Biochemist: What surface does this nanobody cover on its target, the probable adenylyltransferase/sulfurtransferase MoeZ from the Terrabacteria group?

The target sequence is: MLFKKIPSIKWSELKDDDFIIDVREPYEFEAFHAKGAKNIPLGQIRKFNTNKRVYVTCQSGMRSKLAVKILRANGIDAINIKGGMMKYYTK

The starting nanobody is: EVQLVESGGGLVQPGGSLRLSCAASGFKFKNYAMSWVRQAPGKGLEWIGTIDTDGITIYNPSLKSLVTISRDNSKNTLYLQMNSLRAEDTATYYCAAFGDDDDDSPEDDDDYWGQGTTVTVSS

The predicted pose of the binder on its target:
Amino acid sequence: MLFKKIPSIKWSELKDDDFIIDVREPYEFEAFHAKGAKNIPLGQIRKFNTNKRVYVTCQSGMRSKLAVKILRANGIDAINIKGGMMKYYTK
Amino acid sequence: EVQLVESGGGLVQPGGSLRLSCAASGFKFKNYAMSWVRQAPGKGLEWIGTIDTDGITIYNPSLKSLVTISRDNSKNTLYLQMNSLRAEDTATYYCAAFGDDDDDSPEDDDDYWGQGTTVTVSS
């Protein structure tokens, strides 16, 4: 059964000062990550809180869609970044 | 019609083990990464782990020693093996399929969720 579509954006639509959260594990983040991104692994995301809009990435976009669902259930304005880090370097 | 149907839940004593199944139909199961997610009463959704199309798993580190995720593409079935169960593992367990969103196709952006199976760990 389908849930509501997760709000998503492309990397090319982000501004330099947009708040990016990377929900990959620390070893994935340490290997490479988007400039300025903050690493909050998916297993910790349900306790994360902010009053800012957040843009969420992972490797391929799958973990970040789940993170957005969790964040929005907690009232946080979260948007998925389409394609995750796989698309970061190809834009 | 897409369906994800979880089964195998029930009452189990602390220290016990349980294997949950998720039967998938109505989509190309082998092309989807699959996740297990749970929700304890009064709590938010908690990610358990994800298995990709090649069978590679990534787990929530706090649960990694307790769970094993596997898939059988010939049976369109996702599995969650849970061991050494505790009262805090009481939850509704959901399987979910997440589409590939690396292009602009609307069909590839669709996500599917099961209705869940309830596990109660109680002495």

Structural biologist: A lysine-rich face with a hydrophobic helical patch. The nanobody's framework lies against target Leu42, Leu66 and Ile70, while its very acidic CDR3 loop reaches target Lys10, Lys65 and Lys82. All structures and binding outcomes here are computed, and none has been measured. Numbering runs sequentially along each chain, without an antibody scheme.

Biochemist: Each step alters the incumbent, the best design so far. What does A33L/D101R/D104E/D110A do? On the target, Ala33 touches Met62, Asp101 sits by Lys65 and Lys82 and hydrogen-bonds to Asn80 and Gly83, Asp104 pairs with Lys10, and Asp110 touches Leu2.

Structural biologist: It is predicted to diminish binding. No reliable pose emerges. Arginine among lysines may be repelled, but any of the swaps could be responsible.

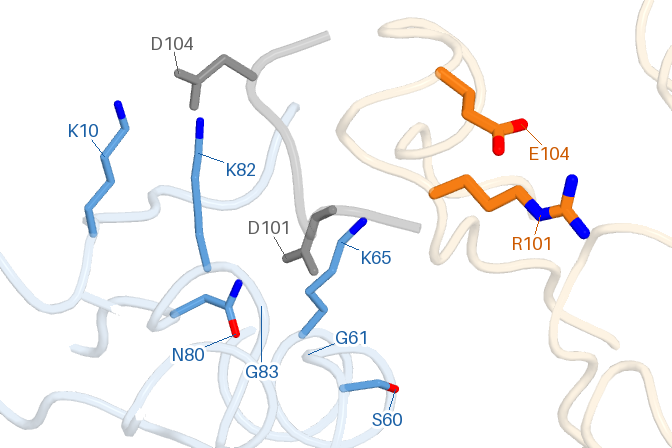
D101R/D104E laid onto the earlier pose near target Lys10, Lys65 and Lys82, with old side chains gray, new ones orange and target residues blue. These views use one predicted model apiece and draw its polar contacts as dashes; the description keeps to bonds found in a majority of the models.

Biochemist: And A33F/T50R/G99A? Ala33 rests on target Met62, Thr50 has no stable partner, and Gly99 grazes target Met62 and Lys65.

Structural biologist: The modelled interaction gets weaker, and the binder's placement becomes uncertain. Crowding around target Met62 is one possible cause.

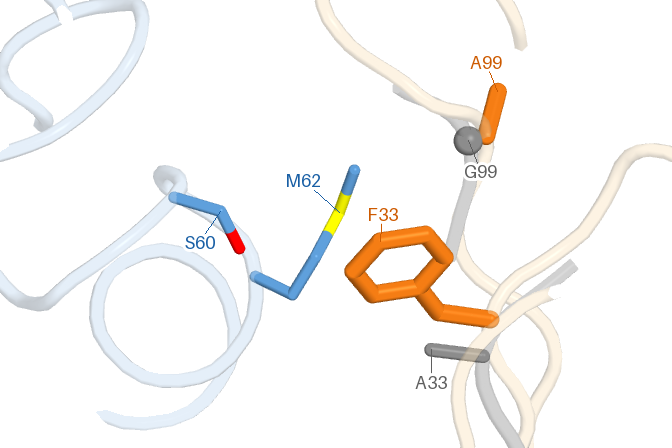
A33F/G99A beside target Ser60 and Met62.

Biochemist: Asp111 forms a salt bridge with target Lys65. What happens with D111S?

Structural biologist: Predicted binding is about unchanged, so the starting design stays. Ser111 brushes target Phe3, Lys4 and Ile6, and binder Asp101 loses its hydrogen bond to target Asn80. Binder Asp109 takes over the salt bridge, which probably compensates.

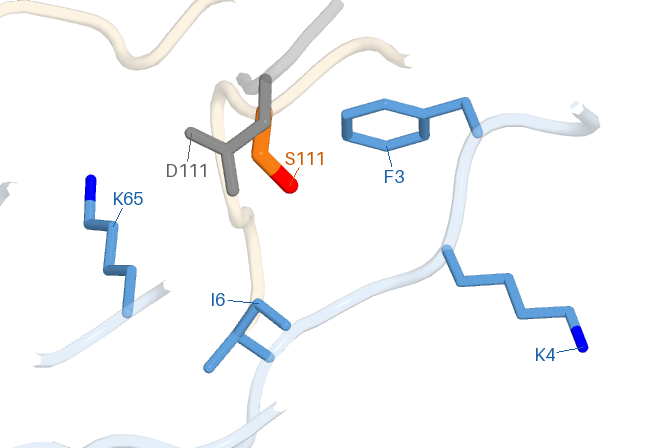
D111S with target Phe3, Lys4, Ile6 and Lys65.

Biochemist: What about F98R/G99Y? Phe98 lies against target Lys65 and Leu66, with Gly99 skimming the same helix.

Structural biologist: The pair is predicted to diminish binding and yields no dependable pose. A positive charge beside target Lys65, or a ring where glycine sat, could be to blame.

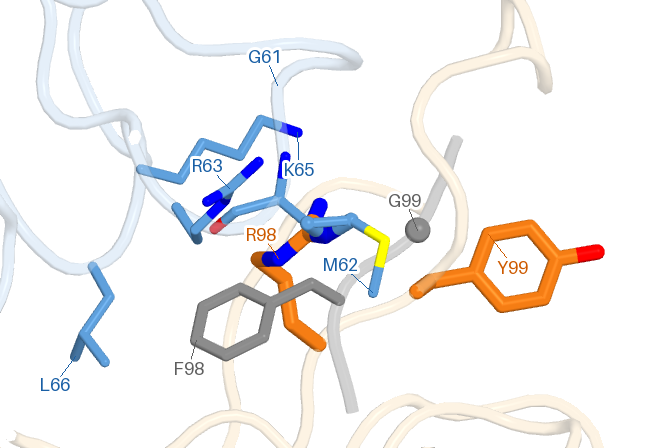
F98R/G99Y with target Met62, Lys65 and Leu66.

Biochemist: How does D102Y/D108Y/D110R fare? Asp102's backbone hydrogen-bonds to target Lys87, Asp108 has no lasting contact, and Asp110 touches target Leu2.

Structural biologist: The modelled interaction gets stronger, making this the incumbent. Tyr102 settles against target Lys10, Lys82 and Lys87, Tyr108 grazes target Lys65, and Arg110 finds no regular partner. Binder Gly99 gains a backbone hydrogen bond to target Lys65, and binder Asp101 trades its hydrogen bonds for a salt bridge to that lysine. Lysine's long hydrocarbon stem can support an aromatic ring, which may explain the gain, though no swap is isolated.

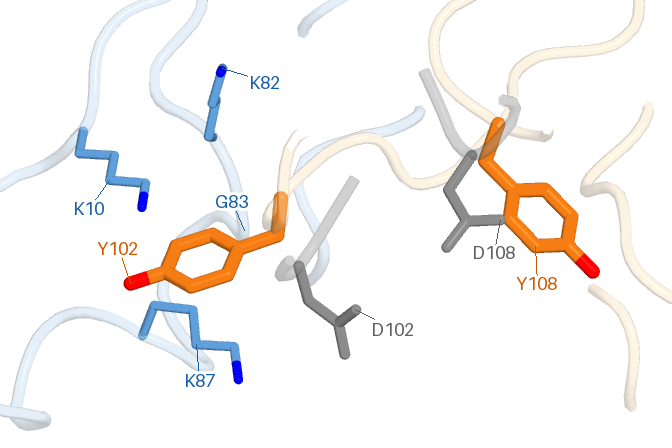
D102Y/D108Y with target Lys10, Lys82 and Lys87.

Biochemist: And T50M/D111S? Thr50 now just reaches target Arg63, while Asp111 still pairs with target Lys65.

Structural biologist: This is predicted to boost binding, and both swaps are kept. Met50 lies across target Met62 and Arg63, while Ser111 gives up the salt bridge and brushes target Ile6. Added hydrophobic contact is the likelier cause, since D111S alone is neutral, albeit in the starting design.

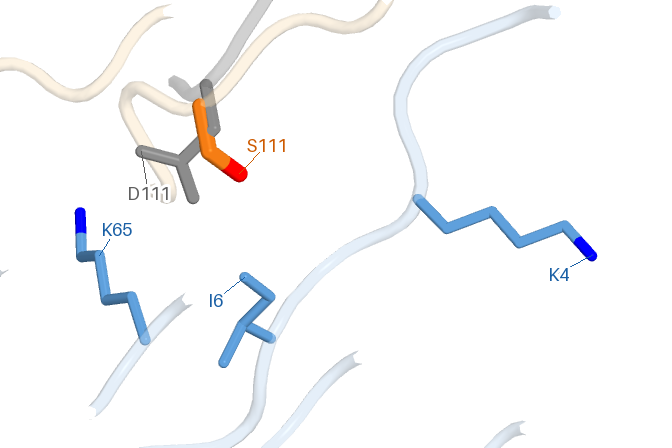
D111S near target Lys4, Ile6 and Lys65.

Biochemist: What happens with F98M/D100Y/S111P? Phe98 now rests against target Met62, Lys65 and Leu66, Asp100 grazes target Met62, and Ser111 just reaches target Ile6.

Structural biologist: The step is predicted to diminish binding greatly, so the incumbent stays. No reliable pose remains to show new contacts. Losing the ring on the helical patch, adding bulk at binder position 100 or constraining CDR3 with proline could each contribute.

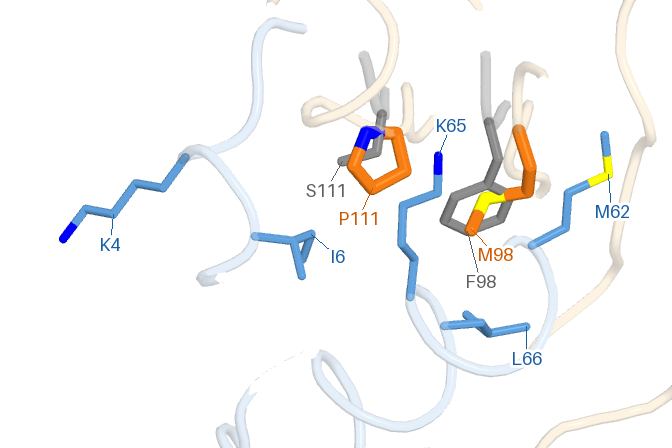
F98M/S111P with target Lys4, Ile6, Met62, Lys65 and Leu66.

Biochemist: With Met50 on target Met62 and Arg63, what does M50L do?

Structural biologist: The modelled interaction weakens. Leu50 only skims target Met62 and Leu66, suggesting that branched leucine lacks methionine's reach and flexibility.

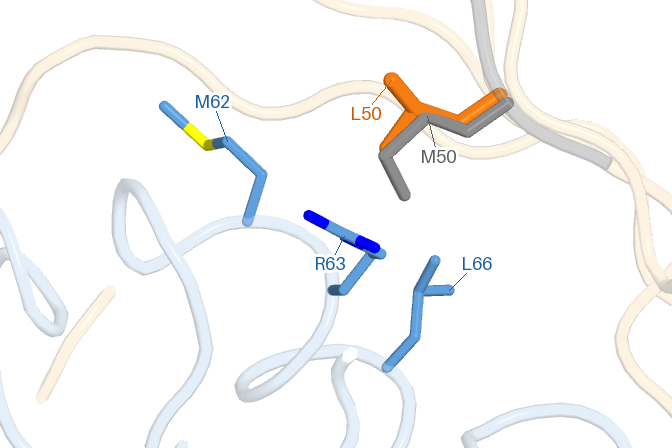
M50L with target Met62, Arg63 and Leu66.

Biochemist: What of A33V/D54G? Ala33 now lightly touches target Met62, and Asp54 has no stable target contact.

Structural biologist: Together they are predicted to diminish binding. Val33 presses on target Met62 and binder Met50 reaches target Leu66, but binder Phe98 leaves target Met62 and binder Tyr102 leaves target Lys10. Those losses may outweigh the gains, or glycine may loosen CDR2.

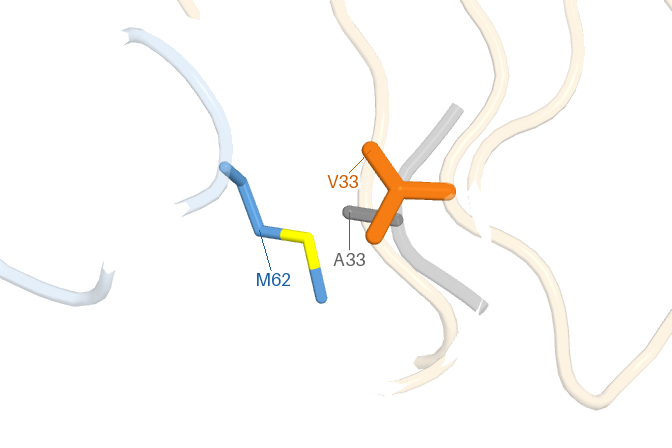
A33V beside target Met62.

Biochemist: And S105Y/E107Q? Ser105 grazes target Lys82, and Glu107 grazes target Lys5.

Structural biologist: The modelled interaction gets much weaker. The pose shifts, with Gln107 bonding backbone to backbone with target Ser8 and Tyr105 still hardly touching target Lys82. Binder Asp101 loses its salt bridge to target Lys65, and binder Asp109 exchanges target Lys5 and Ile6 for Lys65 and Asn80. That rearrangement may be the cost.

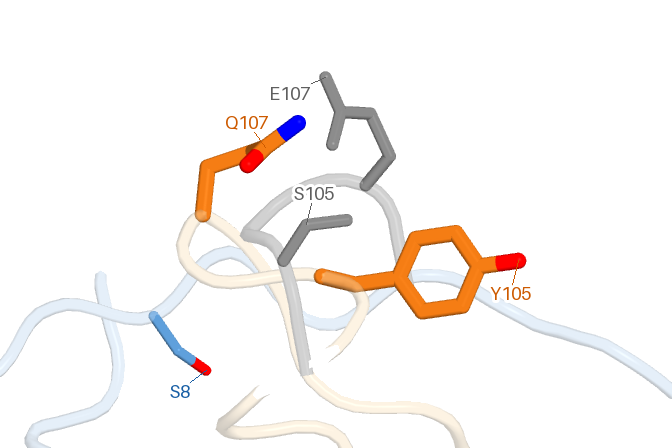
S105Y/E107Q near target Ser8, with the old binder laid onto the new pose.

Biochemist: What comes of K30S/A33V/D104S/P106D? Lys30 has no steady partner, Ala33 brushes target Met62, Asp104's backbone bonds to target Lys82, and Pro106 skims target Lys5.

Structural biologist: This step is predicted to boost binding and becomes the incumbent. Val33 rests on target Met62, Ser30 stays free, and Ser104 and Asp106 make only glancing contacts. Binder Glu107 gains a backbone hydrogen bond with target Ser8, so CDR3 may fit the target's N-terminal strand better. A33V appears in both a loss and a gain, leaving its own effect unclear.

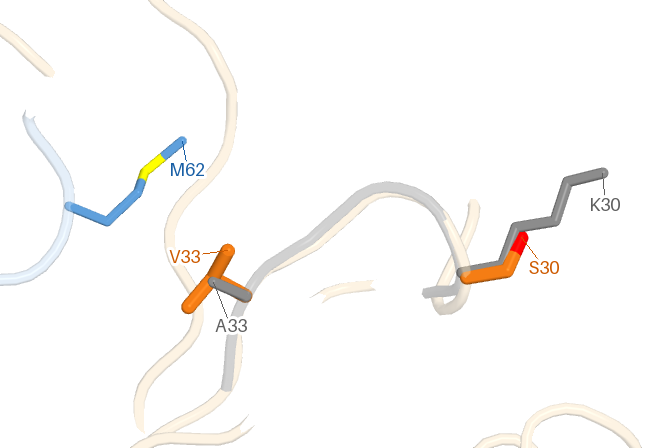
K30S/A33V with target Met62.

Biochemist: What about Y108E/D109T? Tyr108 lies on target Lys5 and bonds through its backbone to target Ser8. Asp109 hydrogen-bonds to target Ile6, Ser8 and Asn80, touches target Lys65 and pairs with target Lys82.

Structural biologist: Predicted binding diminishes sharply. Glu108 still touches target Lys5, and Thr109 keeps bonds to target Ile6 and Ser8, but the salt bridge, the bond to target Asn80 and both backbone bonds to target Ser8 disappear. Thinning this polar network probably hurts, as may losing the ring.

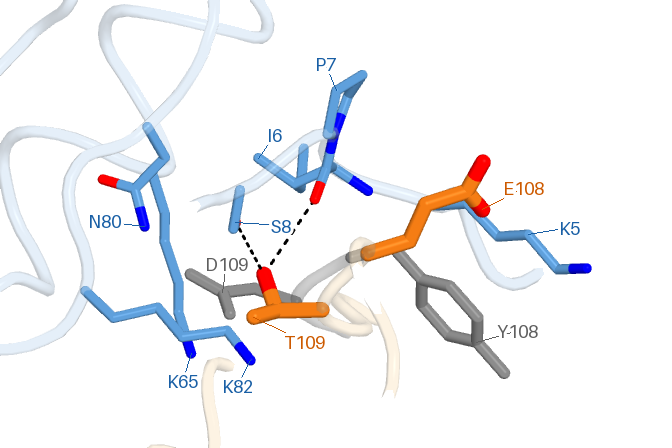
Y108E/D109T with target Lys5, Ile6, Ser8, Asn80 and Lys82.

Biochemist: Ile56, in CDR2, makes no lasting target contact. What does I56S do?

Structural biologist: The modelled interaction gets stronger, and the swap carries forward. Ser56 has no partner either. Binder Tyr108 gains target Phe3, while some contacts with target Met1 and Leu2 vanish. These changes don't clearly explain the result.

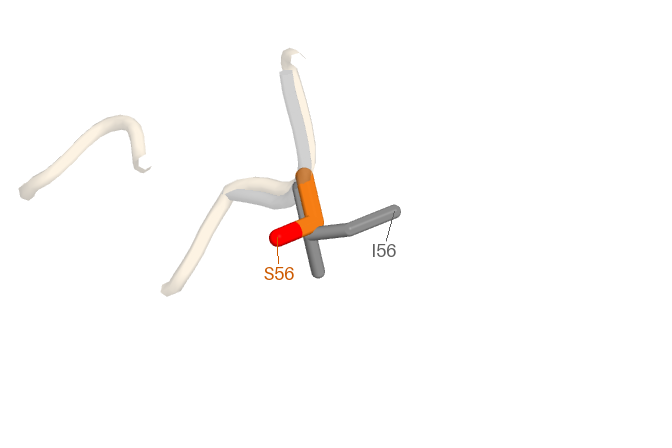
I56S, with no target residue near enough to draw.

Biochemist: Arg110 now leans on target Phe3. How does R110P fare?

Structural biologist: It is predicted to diminish binding greatly, leaving no trustworthy pose. Proline restricts the backbone and lacks an amide hydrogen, so it may disrupt CDR3's pairing with the target strand.

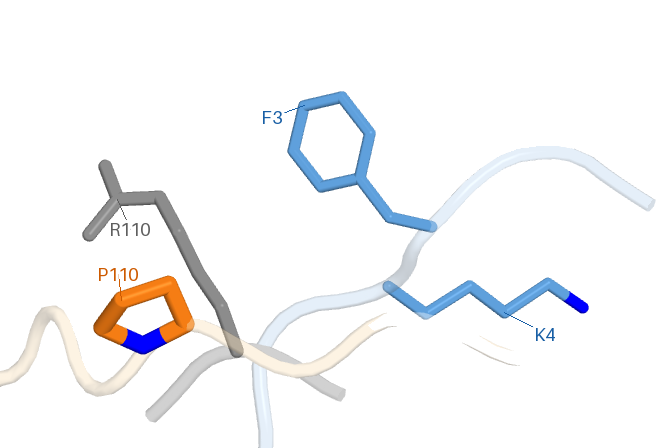
R110P beside target Phe3 and Lys4.

Biochemist: And I58A/Y102E? Ile58 touches target Arg63, and Tyr102 sits among target Lys10, Lys82, Gly83 and Lys87.

Structural biologist: The modelled interaction becomes far weaker. Ala58 loses contact, and Glu102 retains only target Lys87. A complementary charge apparently cannot make up for lost packing at both sites.

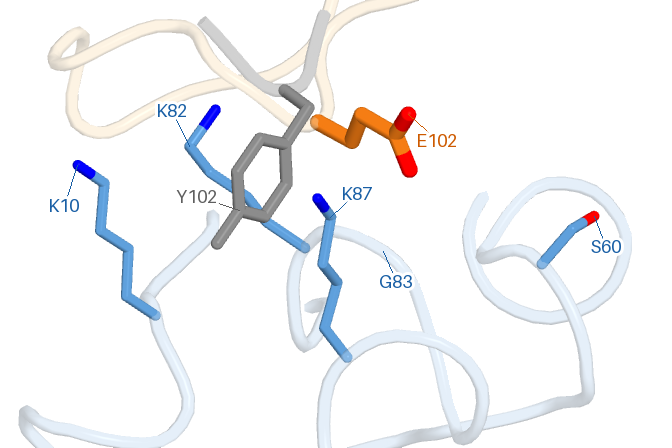
Y102E with target Lys10, Lys82, Gly83 and Lys87.

Biochemist: What about Y102Q alone, starting from those same tyrosine contacts?

Structural biologist: That is predicted to diminish binding. Gln102 keeps only target Lys87, although binder Asp103 gains a salt bridge to that lysine. This isolates position 102 and suggests that the ring's broad surface matters.

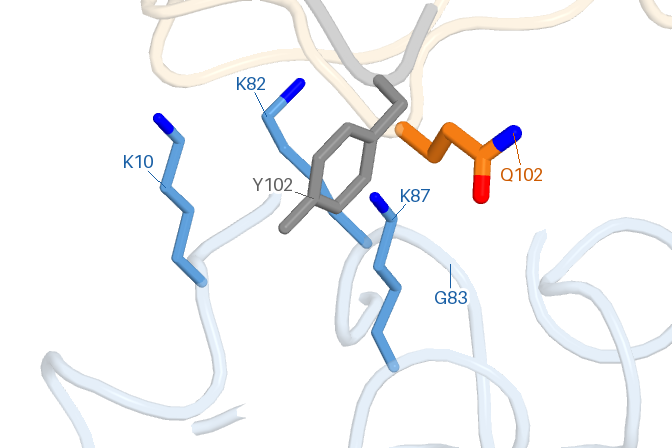
Y102Q with target Lys10, Lys82, Gly83 and Lys87.

Biochemist: And M50W/E107H/Y108S/R110F? Met50 covers target Met62, Arg63 and Leu66. Glu107 bonds to target Ser8 but lies near the like-charged target Glu13. Tyr108 contacts target Phe3, Lys5 and Ser8, and Arg110 shares that phenylalanine.

Structural biologist: The modelled interaction gets much weaker, and the binder cannot be placed reliably. Tryptophan may be too bulky, or serine too small, but the effects can't be separated.

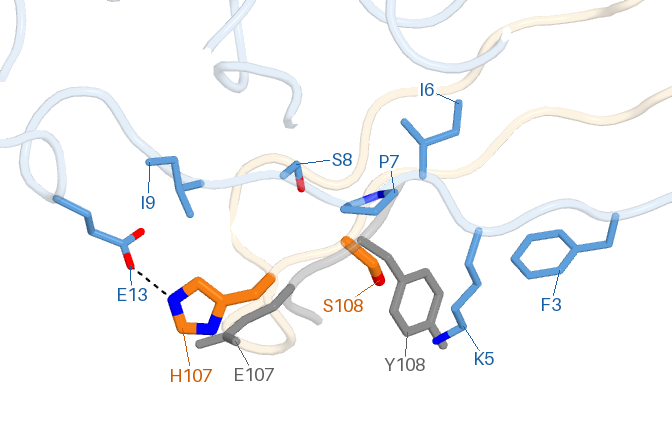
E107H/Y108S with target Phe3, Lys5, Ser8 and Glu13.

Biochemist: Lys28, in CDR1, has no stable target partner. What does K28T do?

Structural biologist: Predicted binding stays about level, and the incumbent stands. Thr28 also makes no lasting contact, consistent with a position outside the interface.

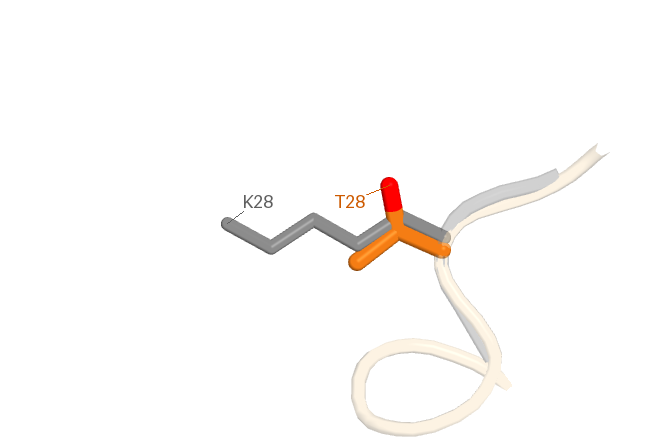
K28T, with no target residue close enough to show.

Biochemist: Which design comes out best overall?

Structural biologist: The one carrying K30S/A33V/T50M/I56S/D102Y/D104S/P106D/D108Y/D110R/D111S. Its modelled interaction is far stronger than the starting design's, and its interface is predicted with confidence.

Its sequence is: EVQLVESGGGLVQPGGSLRLSCAASGFKFSNYVMSWVRQAPGKGLEWIGMIDTDGSTIYNPSLKSLVTISRDNSKNTLYLQMNSLRAEDTATYYCAAFGDDYDSSDEYDRSYWGQGTTVTVSS

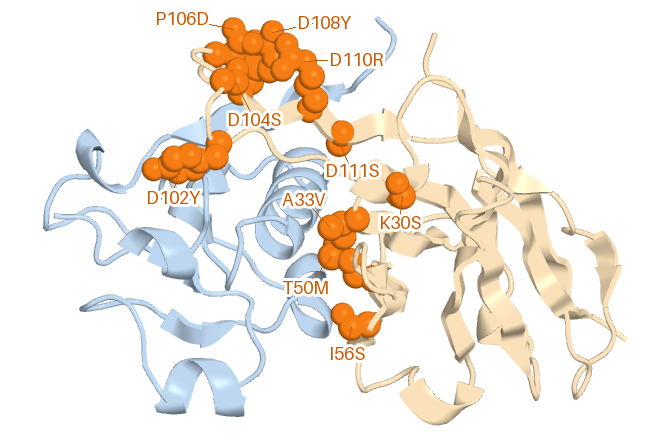
The whole final complex, with the target pale blue, the binder pale orange and side chains that differ from the start as orange spheres.

Biochemist: So what does this target want from a binder?

Structural biologist: The predictions favor hydrophobic cover over the helical patch around target Met62 and Leu66, supplied by binder Val33, Val37, Leu45, Trp47, Ile58, Phe98 and Trp113, with flexible methionine preferred to leucine at 50. They favor an aromatic ring at binder position 102, lying among the target's lysines. Acids fit where they have a definite partner: binder Glu46, Asp101 and Asp109 pair with target Arg46, Lys65 and Lys82, respectively. Binder residues 107 to 111 hydrogen-bond along the target strand from Lys4 to Ser8, with binder Tyr108 covering target Phe3 and Lys5.

They disfavor proline at binder position 110 and trading Tyr102 for a nonaromatic polar residue. Less certainly, because those swaps come in groups, they argue against arginine at 98 or 101, proline at 111, very bulky residues at 33, 50 or 99, shortening Ile58, and replacing Phe98, Tyr108 or Asp109.